# Design review of a minibinder against RutC

The target was aminoacrylate peracid reductase RutC.

Target sequence: MLRHFVPAAVRRPFARYSHAVEVTAGARLLLTSGQLGIAPDDAIPEGVEEQAELCFAAIAACLREAGMEPADVVRLNAYVTDRAHMAGYMAARDRFVVDPPPASTLMIVSGFTRPEFKVEIEALAARAD

Starting binder sequence: NRRRKMQTVKVYLTYLKLNLRLMARTAKKYKAGKITEEQFERKFGANAKAAEEDIEAIEEVLA

Modelled complex:
């Protein structure tokens, strides 16, 4: 069973995330690799929002392979190459996230393996069977 | 939970729409002579398969 916390003593989240998510013993864990903004046909869209959508689509595919769903995501780590990309990332994330939302980290980084990539996202999911 | 189900359906609808857009872009490139028939079949097929999986995911949620 997953428990999501937004303690009253902590400033309300800026966006759709929880301050913490508790995973009970015995849960199955799924850790995805970092996903990049590349489509099944190898296209890399120019914009960060479409790249982030592709990252989340890949995460969703990993979840389905494990018999899990978006609600099972307990933590997202996301990395963008410019502060200007934060809004596009958040728009894509808000379409993926279901309530109650996961824990979340977003960082600005200098870059990824290829210069056309603007975002990378990894997920931790948990499901009690 | 009906609200959870609706949120999940919306997630997969987002990816279905994305895959359809990518298919349309591939078709436009083929029509313009920018990719071969073999490239078209491979690229269009990959996105179509992803779209079919999005539909299946939606159907499972609503079952």
């Amino acid at each position: 069973m997953l428990r999501h916390f937004v303690p009253a003593a902590v400033r309300r989240p800026f966006a759709r995330y929880s301050h913490a998510v508790e995973v009970t013993a015995g849960a199955r864990l799924l850790l995805t690799s970092g996903q990049l903004g590349i489509a099944p046909d190898d296209a890399i869209p120019e914009g960060v929002e479409e790249q982030a959508e592709l990252c989340f689509a890949a995460i969703a595919a990993c979840l389905r392979e494990a018999g899990m769903e978006p609600a099972d995501v307990v933590r997202l780590n996301a990395y963008v190459t410019d502060r200007a990309h934060m809004a596009g990332y958040m728009a894509a994330r808000d379409r993926f996230v279901v309530d109650p939302p996961p824990a979340s980290t977003l960082m600005i980084v200098s870059g990824f393996t290829r210069p056309e990539f603007k975002v990378e996202i990894e997920a931790l999911a948990a499901r009690a069977d | 939970n009906r609200r959870r189900k609706m949120q999940t359906v919306k997630v997969y609808l987002t990816y279905l729409k994305l895959n359809l857009r990518l298919m349309a872009r591939t078709a436009k490139k083929y029509k313009a002579g920018k990719i071969t028939e073999e490239q078209f079949e491979r690229k269009f097929g990959a996105n179509a398969k992803a779209a079919e999986e999005d539909i299946e995911a939606i159907e499972e949620v609503l079952a």

All structures and effects on binding described here were predicted by a model, and none was measured in the laboratory.

1. Y12W/A57D ranked lower than the starting design, which served as the first reference. Both binder positions, on helices 1 and 2 respectively, had rested against the target's R64. The tryptophan also reached target A60 and P70, and the aspartate formed a salt bridge with R64. Farther along helix 1, however, L18 lost contact with target E50 and E53, so the local gains may have come with a less favorable seating of the helix.

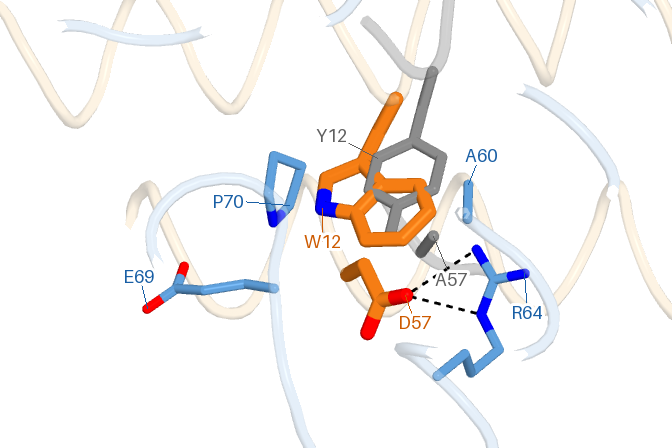
Y12W/A57D, with old side chains in gray, new ones in orange, and target A60, R64, E69 and P70 in blue. In every panel, a dashed line is a polar contact in that particular model; the text goes by what most predictions agree on, which may be fewer bonds.

2. With K43R, on helix 2, the modelled interaction got weaker. The lysine had lain against target D41 and donated a hydrogen bond to its backbone. Arginine kept the charge and the packing but lost that bond, which suggests that the geometry of the donor mattered.

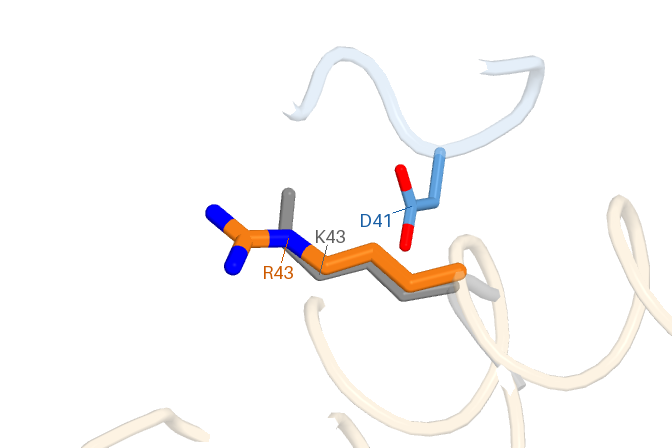
K43R beside target D41.

3. V11F was expected to be a much weaker binder. The valine on helix 1 had sat against the target's hydrophobic P70 and F96, whereas the variant could not be placed reliably on the target. A phenyl ring was probably too large for the space.

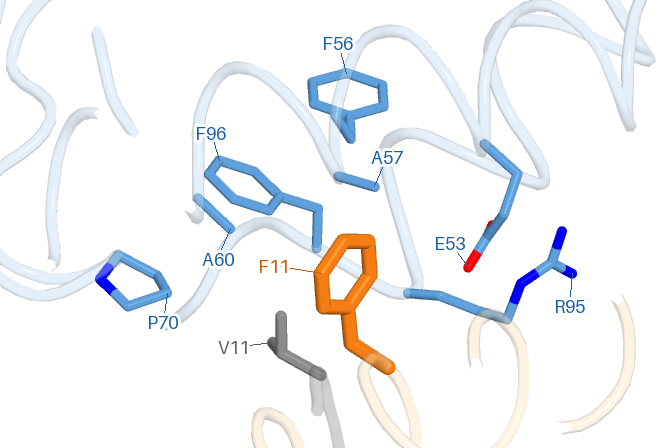
V11F with target residues including F56, P70 and F96.

4. The change A57Y lowered the ranking. Like the alanine, the tyrosine leaned on target R64, but the binder's Y12 shifted from R64 to target A60, and its Q7 lost hydrogen bonding to target D99. Extra bulk on helix 2 may have displaced the neighboring helix.

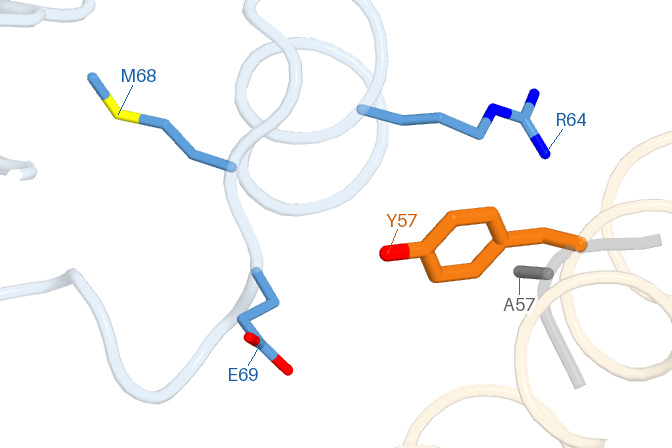
A57Y near target R64, M68 and E69.

5. L18W made the modelled interaction much weaker. The leucine on helix 1 had fitted against target E50, E53 and L54, and tryptophan exchanged the E53 contact for P45. The binder's R21 and R25 both lost their salt bridges to E50, suggesting that the indole crowded the charged pairs around it.

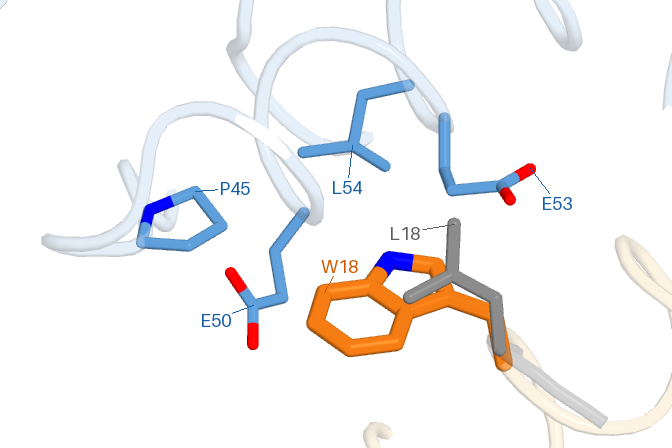
L18W among target P45, E50, E53 and L54.

6. K17G/L22F ranked higher and became the reference. Position 17 of helix 1 made no steady contact before or after. At position 22, leucine had packed against target A39, while phenylalanine extended across A39, A43, P45, E50 and L54. Covering this largely nonpolar patch was the likely source of the gain, although neither change was tested alone.

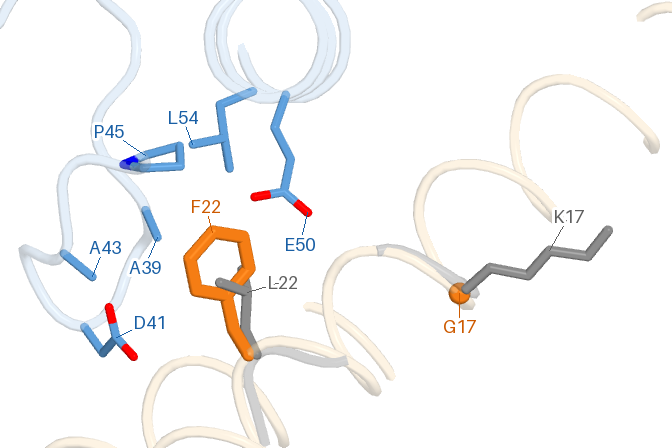
K17G/L22F with target residues including A39, A43, P45, E50 and L54.

7. Y12R/R21N ranked far below the new reference. The binder's Y12 had only grazed target A60, R64 and P70, while its R21 had paired with target E50. The variant had no dependable binding position, so its contacts could not be read. Removing the salt bridge and placing a positive charge near R64 were both plausible causes.

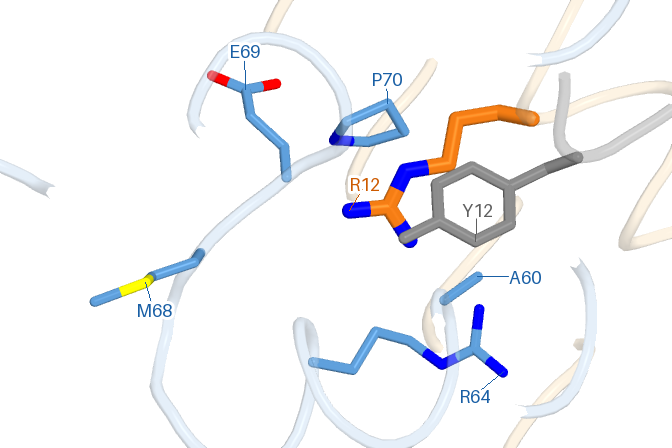
Y12R near target A60, R64, M68, E69 and P70.

8. For F22W, the prediction was a much weaker binder. Tryptophan retained most of the phenylalanine's contacts and added a hydrogen bond to target E50, but no longer packed against target L54. The binder's N47 also slipped off target P40. The patch appeared to suit the shape of a phenyl ring better than the larger, partly polar indole.

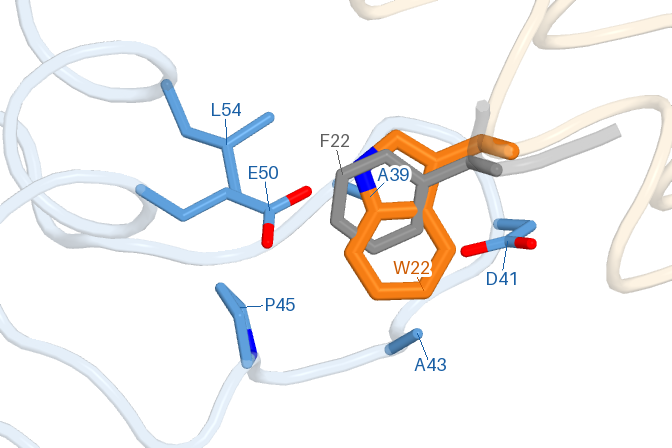
F22W with target residues including A39, P45, E50 and L54.

9. With V11M/K43Y, the modelled interaction weakened sharply. Methionine still met target P70 and F96, but the binder's Y15 lost target A60 and F96, and its L18 lost target L54. Tyrosine at 43 stayed against target D41 without the backbone hydrogen bond. Both positions had already fared poorly with larger side chains, so either change could have contributed.

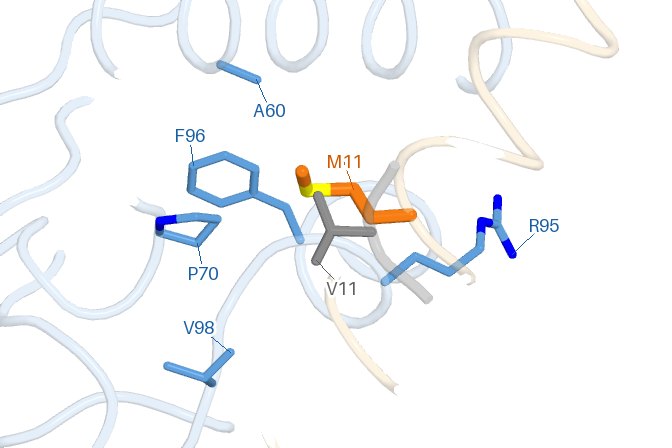
V11M with target residues including P70, F96 and V98.

10. Y12F/A46T ranked lower. Phenylalanine settled against target A60 and R64, which the tyrosine had only brushed, and threonine on helix 2 kept the alanine's contact with target P40. Meanwhile, the binder's N47 lost P40 and its E56 lost a salt bridge to R64. These small shifts did not clearly explain the result.

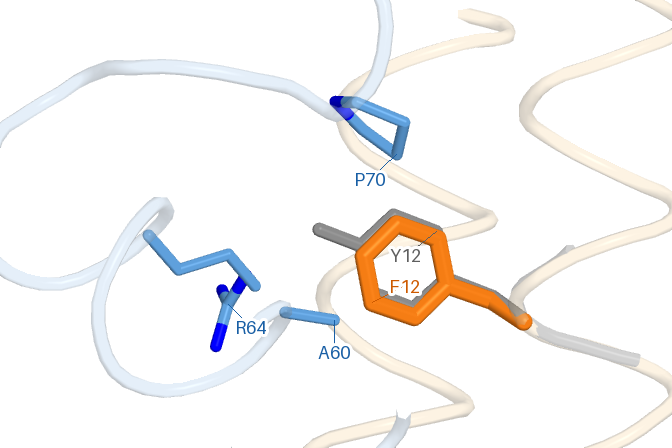
Y12F beside target A60, R64 and P70.

11. R4N/A46L was expected to be a weaker binder. Near the start of helix 1, arginine had rested on target A71, which the shorter asparagine hardly reached. Leucine at 46 remained on target P40, but the binder's N47 lost that residue and its Y15 lost target F96. The costs of shortening one side chain and enlarging the other could not be separated.

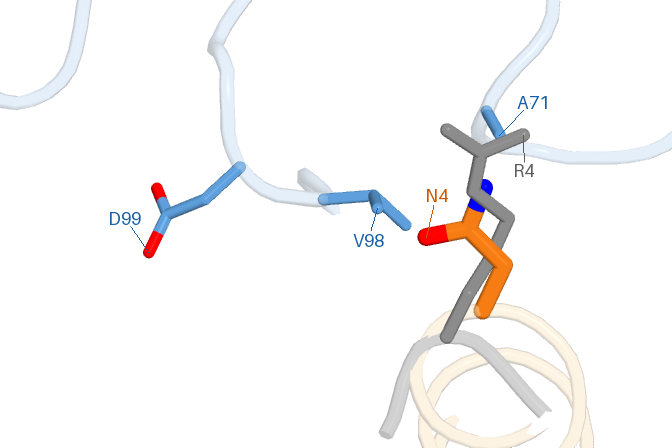
R4N near target A71, V98 and D99.

12. N19F strengthened the modelled interaction and was carried forward in the reference, alongside K17G/L22F. The asparagine on helix 1 had scarcely met target P40, whereas phenylalanine packed against both P40 and the target's A57. On helix 2, D54 replaced E56 and E60 as the salt-bridge partner of target R64. This single change probably helped by burying more nonpolar surface one helical turn from the binder's F22.

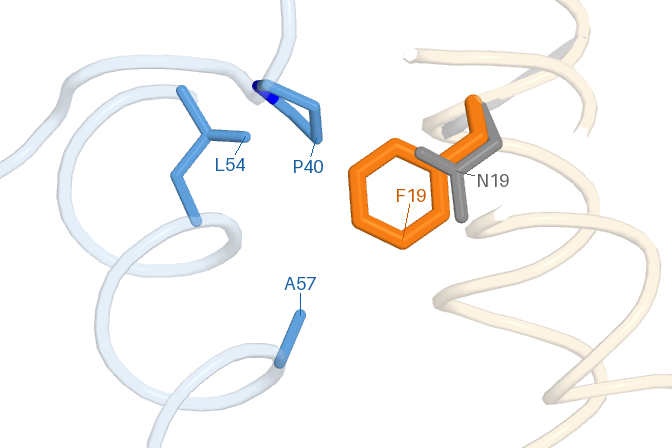
N19F with target P40, L54 and A57.

13. Q7M/N47D ranked far lower. In the reference, the binder's Q7 had lain against target V98, and its N47 had hydrogen-bonded to target D41. The model found no trustworthy placement for the variant. Aspartate at 47 would have replaced a hydrogen-bond donor with a negative charge beside D41, a likely source of repulsion, though the methionine may also have played a part.

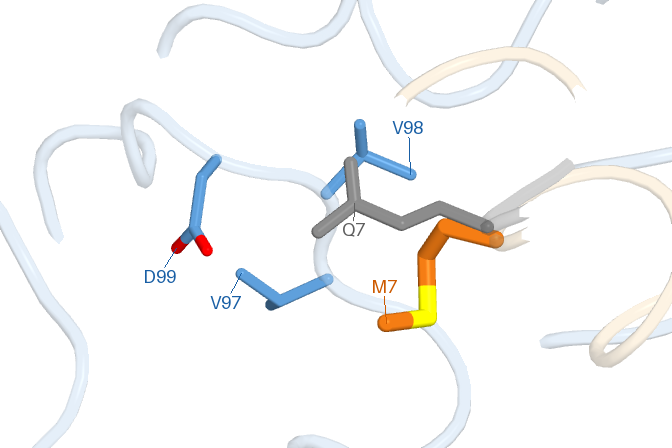
Q7M, with the variant laid onto the earlier design's pose, near target V97, V98 and D99.

14. F19D/D54T gave a much weaker modelled interaction. Neither new side chain held a steady contact, so the packing of binder position 19 against target P40 and A57 disappeared, as did the salt bridge from position 54 to target R64. A carboxylate was probably a poor match for the nonpolar surface that the ring had covered.

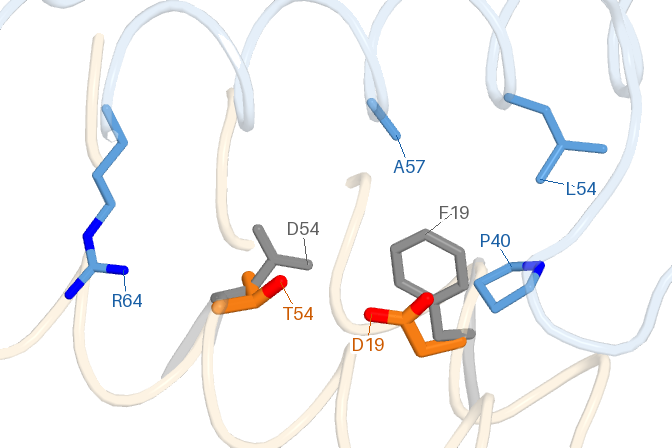
F19D/D54T with target P40, L54, A57 and R64.

15. T14N/D54N was expected to be a stronger binder and became the reference. Threonine on helix 1 had only skimmed target E53 and R95, while asparagine formed a hydrogen bond to E53. Binder position 54 gave up its salt bridge to target R64, but the binder's E60 resumed that role, and its F19 gained contact with target L54. The new hydrogen bond may have helped, although it was not isolated. The D54 bridge looked replaceable, pointing to F19D as the likelier problem in design 14.

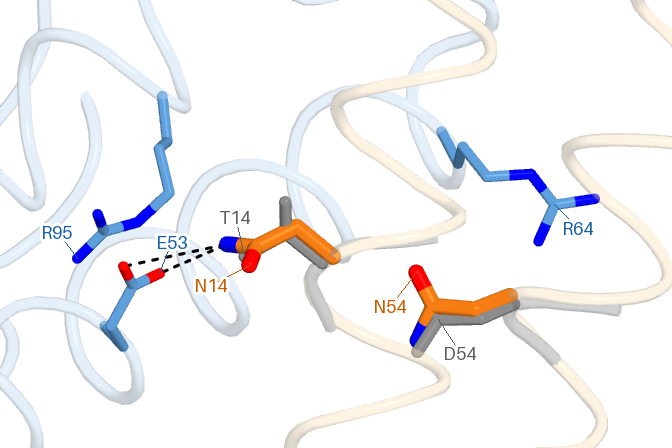
T14N/D54N with target E53, R64 and R95.

16. Y12L/R21N ranked below that reference. Leucine hardly touched target R64, where the tyrosine had packed, and asparagine lost the arginine's salt bridge to target E50. The binder's Q7 also lost a hydrogen bond to target D99. As in design 7, R21N came with a change at position 12, so its own cost remained uncertain.

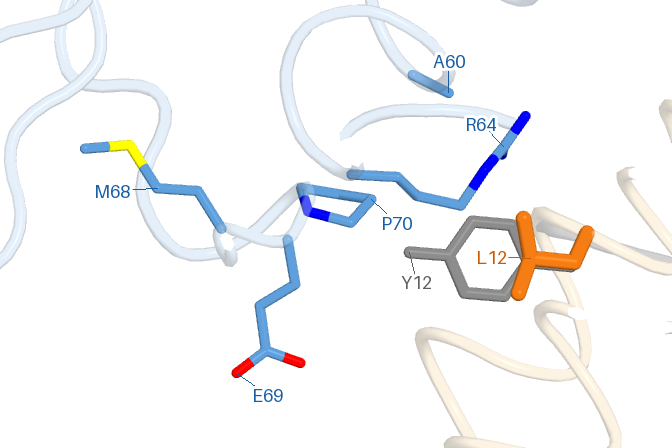
Y12L near target A60, R64, M68, E69 and P70.

17. With L18H, the modelled interaction got weaker. Of the leucine's contacts with target E50, E53 and L54, histidine kept only E53, and the bridge from the binder's R21 to E50 disappeared. Together with L18W, this suggested that the site suited an aliphatic side chain better than a flat ring.

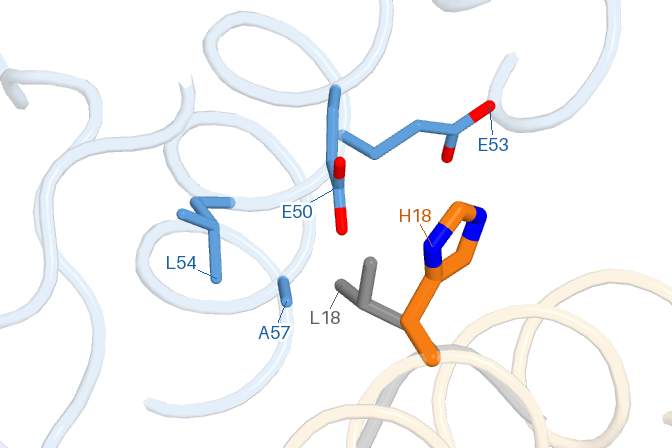
L18H among target E50, E53, L54 and A57.

Design 15 was the best overall, carrying T14N/K17G/N19F/L22F/D54N. It ranked far higher than the starting design, and its interface was predicted with confidence.

Final binder sequence: NRRRKMQTVKVYLNYLGLFLRFMARTAKKYKAGKITEEQFERKFGANAKAAEENIEAIEEVLA

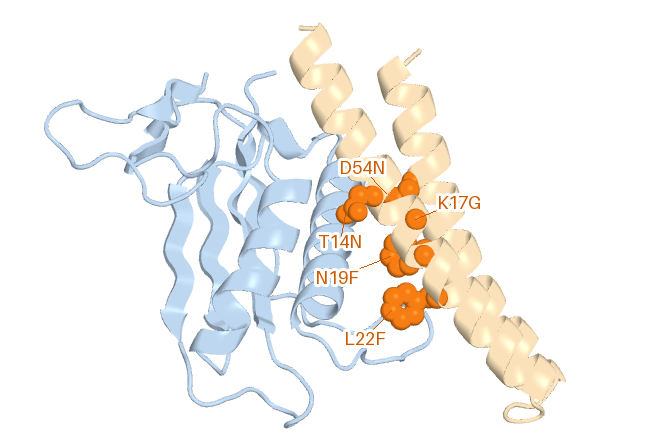
The final complex, with the target in pale blue, the binder in pale orange, and side chains that differ from the start as orange spheres.

The predictions favored a closely fitted hydrophobic face on the binder's helix 1: a small V11 against target P70 and F96, Y15 across target F56, A57, A60 and F96, and an aliphatic L18 beside target L54. Phenyl rings at binder positions 19 and 22 covered the surface between the target's A39 to P45 loop and the adjoining helix.

Around this face, the favored design met target acids with positive charges and hydrogen-bond donors. The binder's R3, R4 and Q7 engaged target D99, its N14 met E53, its R21 and R25 paired with E50, and its T26, K43 and N47 bonded to D41. Target R64 took an acidic partner, the binder's E60.

The predictions disfavored extra bulk at binder positions 11 and 57, tryptophan or histidine at 18, tryptophan at 22, and replacement of K43. On the less certain evidence of paired changes, they also disfavored acids at 19 or 47, larger residues at 46, and replacement of Y12 or R21. Added contacts were a poor guide on their own, since bigger side chains often gained them while neighbors lost theirs.